# Variants of a minibinder against a Chloroflexota nucleotidyltransferase domain-containing protein

The target is a nucleotidyltransferase domain-containing protein from Chloroflexota.

Target sequence: MSVRIWKADRQRIQSGLARWLKEIIEPAREVREVWLFGSYARGEEWPGSDVDLLLIVREAEGRFEDRALRYIPLRSDLPLEIFVYTEEEARALSGQPGSLVWIAFREGQCLWRREEDPGSGE

Starting minibinder sequence: SEKRRKRLLKEFDELLPDIIKYYKENGINIVKDKDFKYKFQKTRRRLDIILKNPELSKYYKSASFQHKGYIVEFDFQ

Computed backbone of the complex, before any changes:
């Protein structure tokens, strides 16, 4: 095992986030929505800030804290903090002040939403 | 394997002095930094979970966190 350390770059974070959406999120068919929240959503980020992300998925397995592993970037240049909730959980938690879902929906920004197939609503 | 997982987790822990040295050389003391400790332990847990799961081990060959303007990346190939 080896370690590398280098300075963070905001523009690299933005480019990496777009790439992550394309490479990781779009192929993950269970993912319905991605929300940016925390300091990045409020424009209060500093170079050492994590990018806080809420993923709303159709279904999830395992422990809550382990769900995020499926969505970790293939490239390690992104300091993402990923939280994964099911649609059912998000619906329930969106009415609970102080929950991560409530915070994300109130103060956050929807970065990405899966487009519905023309036939999926039938 | 369990043997490889335990070895890599030990190697992860043993890299901490090098990280401390790097930050110190850049004017940053992380020894008693609670946020650094949290991120380091969280990354260790991510590594442990990846190494226990053959499907995740197949795709993830590194893990990282960001602290005090630096990205700290661990390559476990």
């Amino acid at each position: 095992m080896s370690v590398r350390i280098w300075k963070a770059d905001r523009q690299r974070i933005q480019s990496g986030l777009a790439r992550w959406l394309k490479e990781i999120i779009e192929p993950a068919r269970e993912v319905r929505e991605v929300w940016l929240f925390g300091s990045y959503a409020r424009g209060e980020e500093w170079p050492g800030s994590d990018v806080d992300l809420l993923l709303i998925v159709r279904e999830a397995e395992g422990r809550f804290e382990d769900r995020a592993l499926r969505y970790i970037p293939l490239r390690s240049d992104l300091p993402l903090e990923i939280f994964v909730y099911t649609e059912e959980e998000a619906r329930a938690l969106s009415g609970q002040p102080g929950s991560l879902v409530w915070i994300a929906f109130r103060e956050g920004q929807c970065l990405w939403r899966r487009e519905e197939d023309p036939g999926s609503g039938e | 394997s369990e043997k490889r997982r335990k070895r890599l987790l030990k190697e992860f822990d043993e890299l901490l002095p090098d990280i401390i040295k790097y930050y110190k050389e850049n004017g940053i003391n992380i020894v008693k930094d609670k946020d650094f400790k949290y991120k380091f332990q969280k990354t260790r847990r991510r590594l442990d979970i990846i190494l226990k799961n053959p499907e995740l081990s197949k795709y993830y060959k590194s893990a990282s966190f960001q602290h005090k303007g630096y990205i700290v990346e661990f390559d476990f190939q």

All structures and binding effects described here are predicted by computation, and none has been measured.

## Y59L/Q66M

With Y59L/Q66M in place, the starting design is predicted to be far outperformed as a binder. In the binder's first strand, Gln66 lies against target Ala8, Gly48 and Pro79 and hydrogen-bonds to the Ser49 backbone. Met66 gives up that bond and rests on target Asp50 and Pro79, while binder Ile71 also reaches Pro79. A nonpolar side chain may suit the proline ring better, although the swaps are not tested separately. Position 59, in the third helix, only grazes target Leu74 as either residue. This mutant becomes the reference, the design on which further swaps are made and judged.

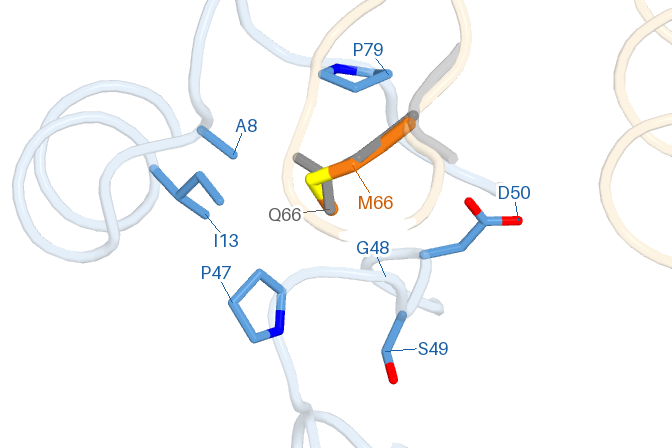
Q66M near target Ala8, Gly48, Ser49, Asp50 and Pro79, with the old side chain gray, the new one orange and target residues blue. In every panel, a dashed line is a polar contact in that particular model; the text counts only contacts that most of the models share.

## I19L/Y70E

With I19L/Y70E, predicted binding suffers greatly. Leu19, in the binder's first helix, keeps the contacts of Ile19 with target Val3 and Ile5. In the second strand, Tyr70 covers target Ile5, Trp6 and Lys7, whereas Glu70 no longer reaches Lys7. Binder Ile71 also loses target Pro79. Replacing a broad ring with a carboxylate plausibly leaves the target strand poorly covered, though Leu19 may contribute. Neither swap is kept.

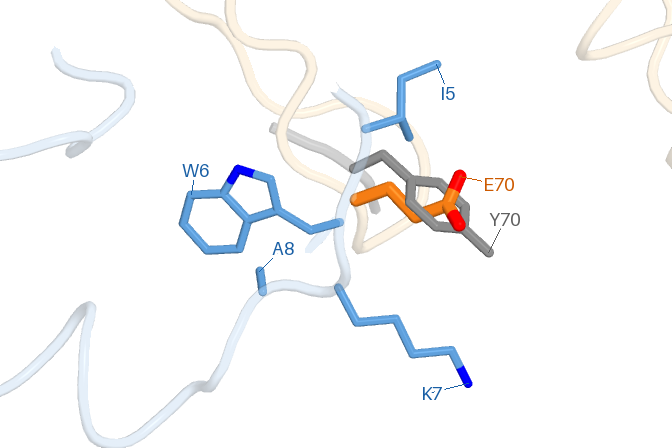
Y70E beside target Ile5, Trp6, Lys7 and Ala8.

## L8M/M66K

L8M/M66K, within the binding region, is predicted to strongly disfavor binding. In the reference, Leu8 of the first helix touches target Met1, and Met66 touches target Asp50 and Pro79. The mutant cannot be placed reliably on the target, so there are no new contacts to explain the loss or assign it to one swap. The reference stands.

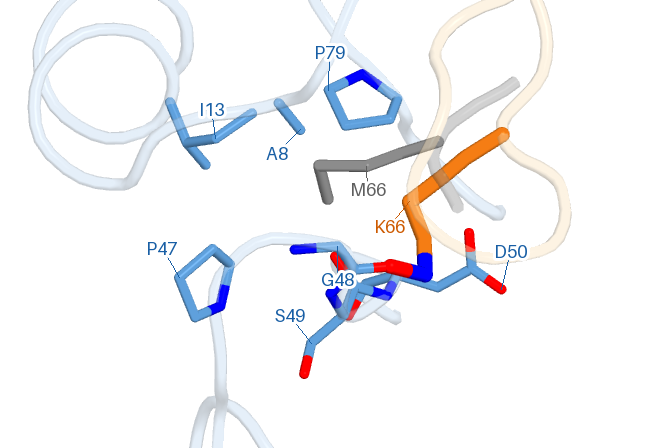
M66K and the target surface around Gly48, Asp50 and Pro79.

## M66N/E73V

It seems from the prediction that M66N/E73V binds less strongly than the reference. Asn66 hydrogen-bonds to the backbone of target Ser49, as Gln66 does in the starting design. In the second strand, Val73 preserves the backbone pairing with target Arg4 but loses the salt bridge to it and the hydrogen bond to target Ser76. Binder Asp75 takes up a salt bridge with Arg4, apparently without making up for the lost acid, the lost methionine or both. The mutant is set aside.

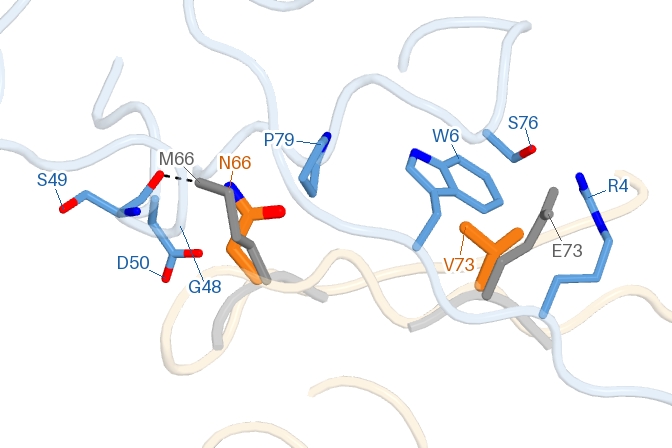
E73V and M66N with target Arg4, Trp6, Ser49, Ser76 and Pro79.

## I71R/E73V

The short version for I71R/E73V: much worse binding is expected. Ile71, in the second strand, sits among target Trp6, Ala8 and Pro79. Arg71 leaves Ala8 and hydrogen-bonds to the backbone of target Ser76, Asp77 and Leu78, while Val73 again cedes the salt bridge with target Arg4 to binder Asp75. The added hydrogen bonds may not repay the cost of bringing a charge into a largely nonpolar site, though the effect of Val73 is mixed in. The reference is unchanged.

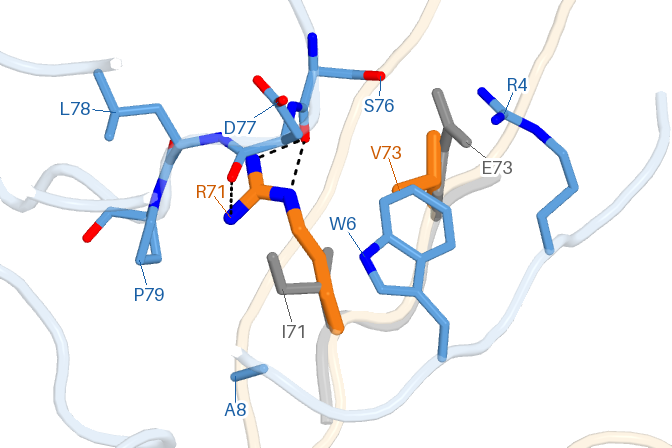
I71R and E73V with target Arg4, Trp6, Ala8 and Ser76 through Pro79.

## L59K

If L59K is introduced, the reference is predicted to be matched as a binder. Leu59 only brushes target Leu74, and Lys59 lies more fully against it. Lysine can offer its hydrocarbon stem while leaving its charge in water, which may be why this peripheral site tolerates it. Leu59 stays.

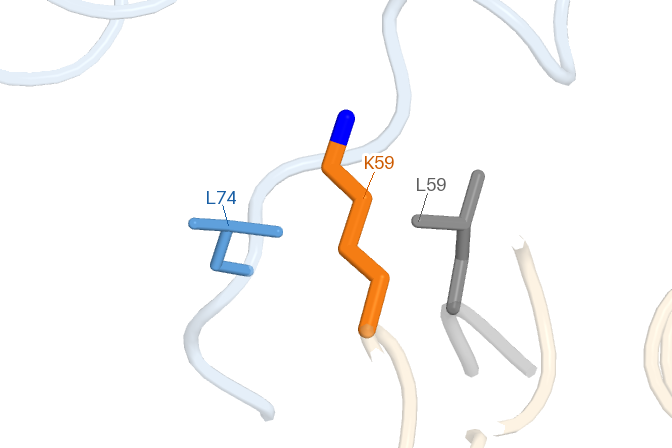
L59K next to target Leu74.

## Y22F/L59V

As for Y22F/L59V, computed binding is essentially unaffected. Phe22, in the first helix, lacks the hydroxyl that bonds Tyr22 to the backbone of target Ile5, but its ring still rests on that residue. Val59 remains at the fringe of target Leu74. The hydroxyl appears dispensable, unless the swaps offset each other. Neither is carried forward.

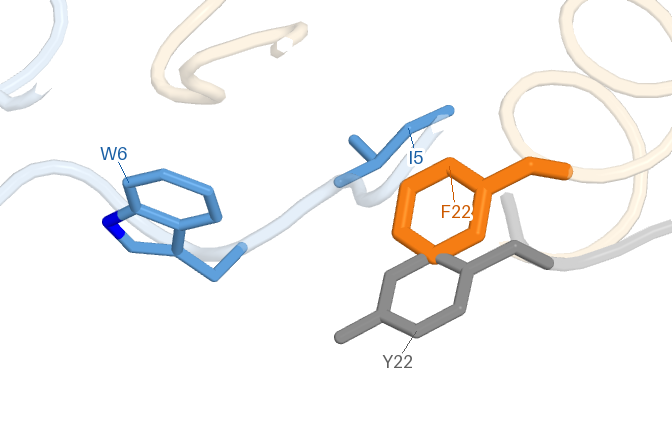
Y22F beside target Ile5 and Trp6.

## R46Y/E73D

At the interface, R46Y/E73D is predicted to favor binding. In the binder's second helix, Arg46 touches target Ile72, whereas Tyr46 spans both Leu69 and Ile72. Binder Ile50 also comes against Leu69. An aromatic ring plausibly suits this nonpolar patch better than a charged group. The shorter Asp73 keeps the backbone pairing and salt bridge with target Arg4 but drops the hydrogen bond to target Ser76. This mutant alone cannot apportion the gain, and both swaps enter the reference.

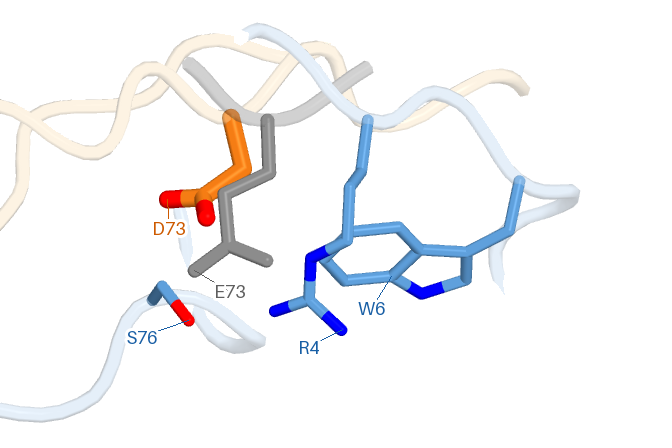
E73D with target Arg4, Trp6 and Ser76.

## F12L/Y70V

The F12L/Y70V mutant appears, as modelled, to bind less strongly than the reference. Leu12, in the first helix, still meets target Met1, but Val70 scarcely reaches target Ile5, Trp6 and Lys7, which Tyr70 covers. The first helix also loosens, with binder Leu15 losing target Ser2 and binder Ile19 losing target Val3. Both swaps shrink aromatic residues, so reduced packing is a reasonable explanation. Phe12 and Tyr70 are retained.

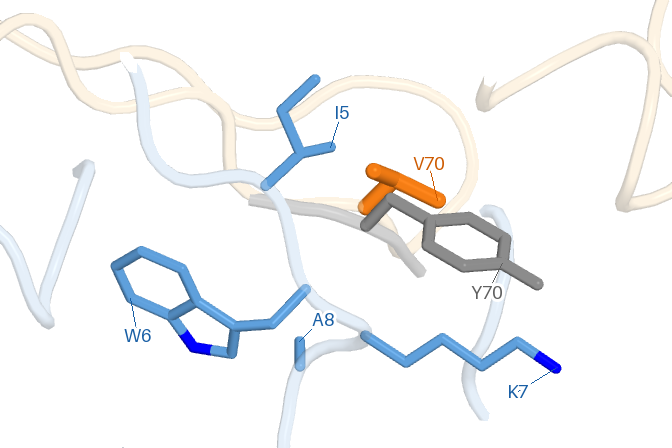
Y70V alongside target Ile5, Trp6, Lys7 and Ala8.

## D73E

In brief, the prediction for D73E is little or no change. Glu73 regains the hydrogen bond to target Ser76 and loses contact with target Trp6, and either acid forms the salt bridge with target Arg4. Because reversing E73D costs nothing evident, the gain from R46Y/E73D can be attributed mainly to Tyr46. The reference keeps Asp73.

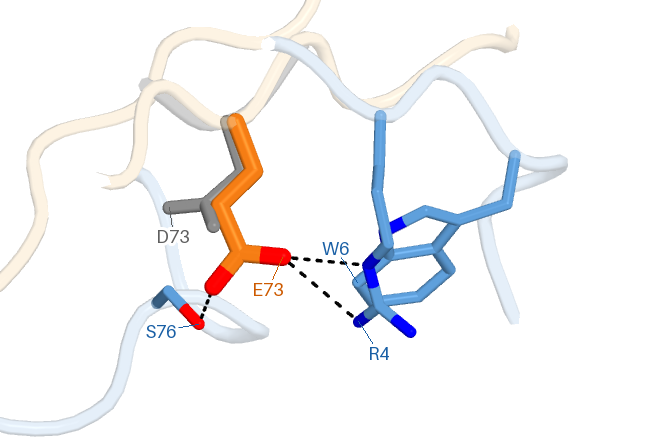
D73E with target Arg4, Trp6 and Ser76.

## L59K in the Tyr46 background

If L59K is made in this background, the mutant is expected to match the reference. Lys59 again settles closer to target Leu74 than Leu59 does, while binder Tyr46 loses contact with target Ile72. The similar results for leucine, valine and lysine suggest that position 59 contributes little. The swap is not adopted.

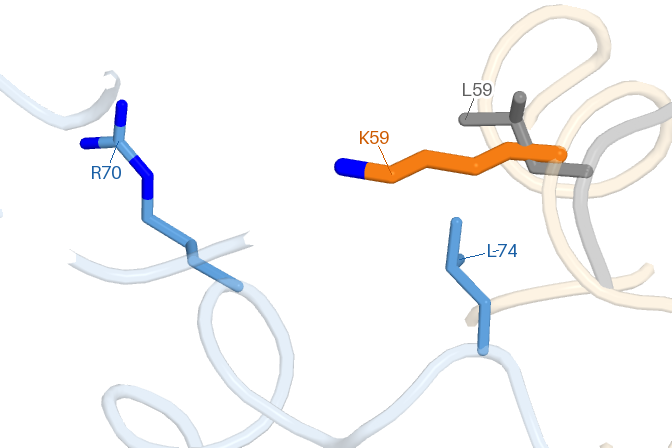
L59K near target Arg70 and Leu74.

## A63L

In the case of A63L, predicted binding improves. Neither alanine nor leucine at this first-strand position makes a lasting contact with the target, so direct contacts do not explain the gain. Elsewhere, binder Tyr46 and Tyr60 acquire hydrogen bonds to the backbones of target Glu65 and Leu69, respectively. The larger side chain may fill space within the binder and steady its binding face. Leu63 joins the reference.

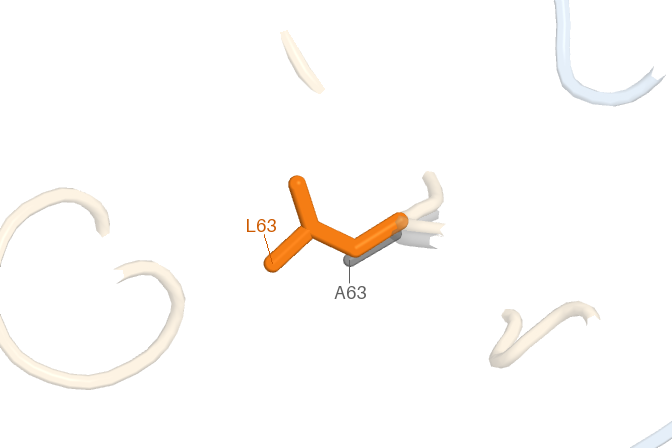
A63L, with no target residue close enough to be drawn.

## M66E/D73V

Within the binding region, M66E/D73V is computed to disfavor binding. Glu66 keeps the contact of Met66 with target Pro79 but places a negative charge near target Asp50. Val73 loses the salt bridge to target Arg4, which again turns to binder Asp75. Repulsion and the missing acid could both contribute. Each Val73 mutant so far fares worse, but always alongside another swap. The reference is retained.

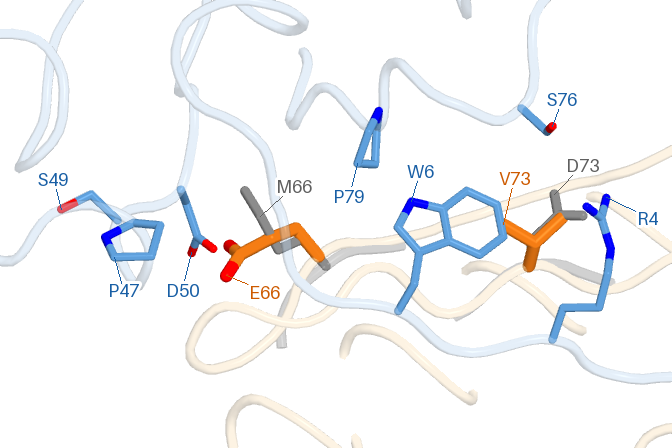
D73V and M66E with target Arg4, Trp6, Asp50, Ser76 and Pro79.

## R45N/D75L

The modelling suggests that R45N/D75L binds far less strongly than the reference. Arg45, in the second helix, forms a salt bridge with target Asp66 despite lying near target Arg63. Asp75, in the second strand, pairs its backbone with that of target Ser2. No dependable bound arrangement emerges for the mutant. Asparagine cannot form the salt bridge, and leucine might disturb the end of the strand, but the cause remains unresolved. Both swaps are dropped.

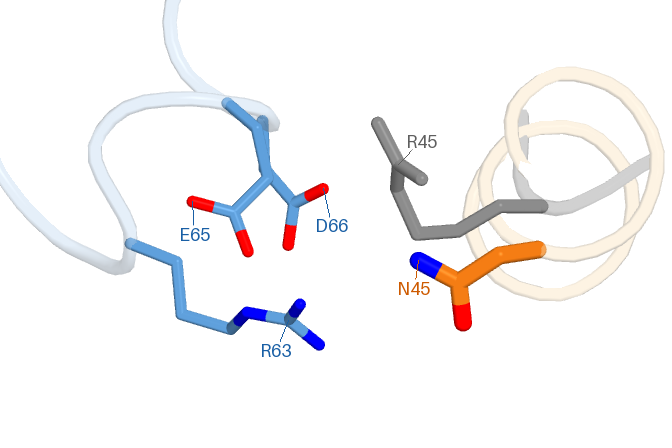
R45N, overlaid on the reference pose, near target Arg63, Glu65 and Asp66.

## M66H/I71W

The short version for M66H/I71W: weaker binding is predicted. His66 keeps target Pro79 and adds Gly48. Trp71 retains the contacts of Ile71 and extends to target Ser76, Asp77 and Leu78. However, binder Tyr46 loses its packing against target Ile72, and binder Tyr60 its hydrogen bond to that residue's backbone. The rings may gain local contact at the expense of fit elsewhere. Met66 and Ile71 remain.

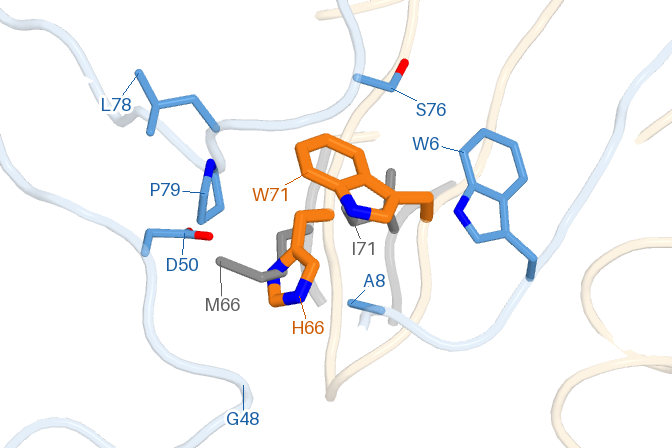
I71W and M66H with target Trp6, Ala8, Gly48, Ser76, Leu78 and Pro79.

## K39E

If K39E goes ahead, the reference is predicted to remain the better binder. Lys39, in the second helix, forms a salt bridge with target Asp50. Glu39 loses it and sits near another acid, target Glu81. As a lone swap, this points fairly directly to a preference for positive over negative charge opposite this acidic patch. Lys39 is kept.

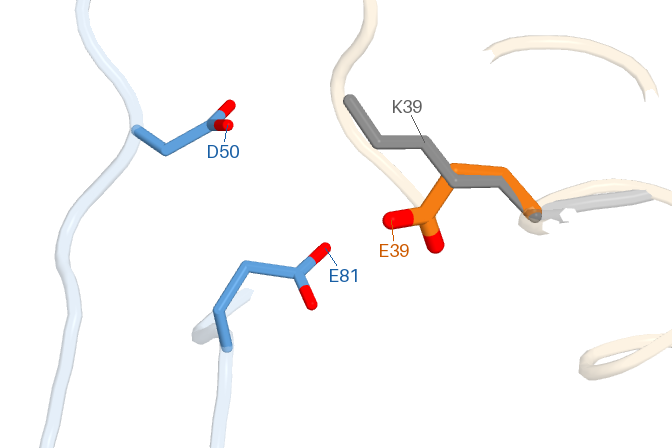
K39E near target Asp50 and Glu81.

## R45K/F65L

With R45K/F65L, modelled binding suffers severely. In the reference, Arg45 pairs with target Asp66, and Phe65 of the first strand only skims target Pro79. The mutant's placement is too uncertain for contacts to explain the result. Lysine keeps the positive charge, so the reach and shape of arginine may matter, or Phe65 may support the binder's fold. The reference stands.

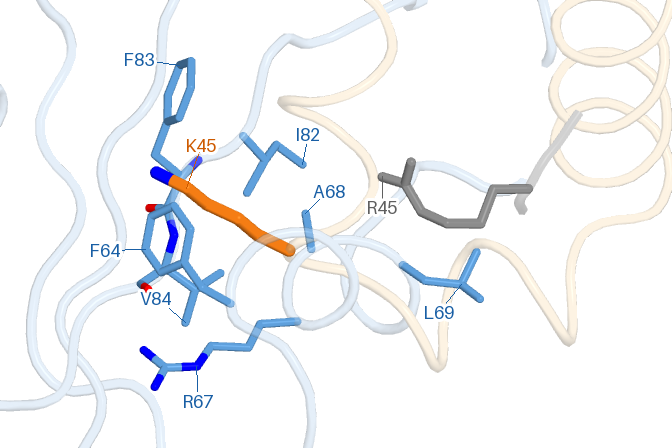
R45K, overlaid on the reference pose, with target Phe64, Arg67, Ala68, Leu69 and Ile82 through Val84.

## D73E in the Leu63 background

D73E in this background has a neutral predicted influence on binding. Glu73 keeps the backbone pairing and salt bridge with target Arg4, still touches target Trp6 and adds a hydrogen bond to target Ser76. Binder Tyr46 loses target Ile72, and binder Tyr60 loses its bond to target Leu69. The two acids again appear interchangeable, and Asp73 stays.

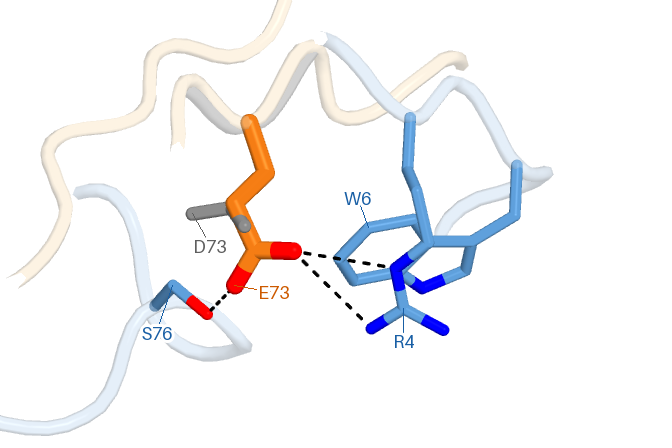
D73E beside target Arg4, Trp6 and Ser76.

## R46Y/Y59L/A63L/Q66M/E73D

The best design overall carries these five swaps. It is predicted to bind far better than the starting design, and its interface is modelled with confidence.

Final sequence: SEKRRKRLLKEFDELLPDIIKYYKENGINIVKDKDFKYKFQKTRRYLDIILKNPELSKLYKSLSFMHKGYIVDFDFQ

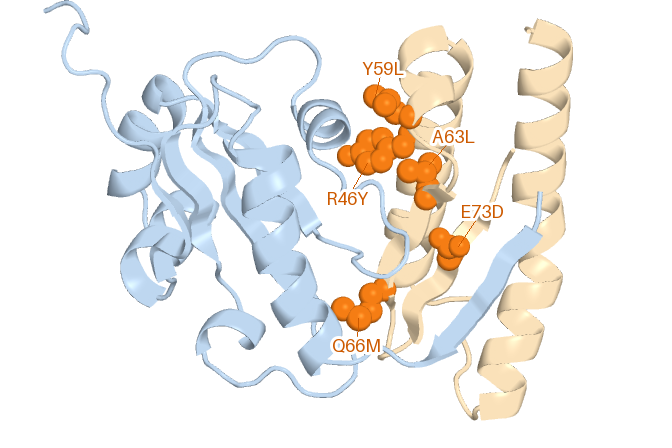
The final complex, with the target pale blue, the binder pale orange and the side chains that differ from the start as orange spheres.

## What the target wants from a binder

The predictions favor a binder strand that pairs with the target's N-terminal strand, with backbone hydrogen bonds from binder positions 69, 71, 73 and 75 to target Ala8, Trp6, Arg4 and Ser2. Alongside it, nonpolar residues of the binder's first helix cover target Met1, Val3 and Ile5. The favored binder side chains are a broad aromatic at 70, a moderately sized nonpolar one at 71, either acid at 73 facing target Arg4, and methionine at 66 against target Pro79. These preferences rest mostly on paired swaps.

In the binder's second helix, the predictions favor tyrosine at 46 over target Leu69 and Ile72, and lysine at 39 opposite target Asp50. Binder Lys42 and Arg45 form further salt bridges with target Glu81 and Asp66, although neither is tested alone. Leucine at binder position 63 helps, apparently indirectly, whereas position 59 tolerates several side chains and the Tyr22 hydroxyl seems optional.

The predictions disfavor acids near target Asp50 and Glu81, and mutants that include smaller residues at binder position 70, charged or bulky ones at 71, polar ones at 66, valine at 73 or a replacement for Arg45. Extra contacts or hydrogen bonds do not by themselves improve predicted binding, which appears to depend more on matching local charge and shape.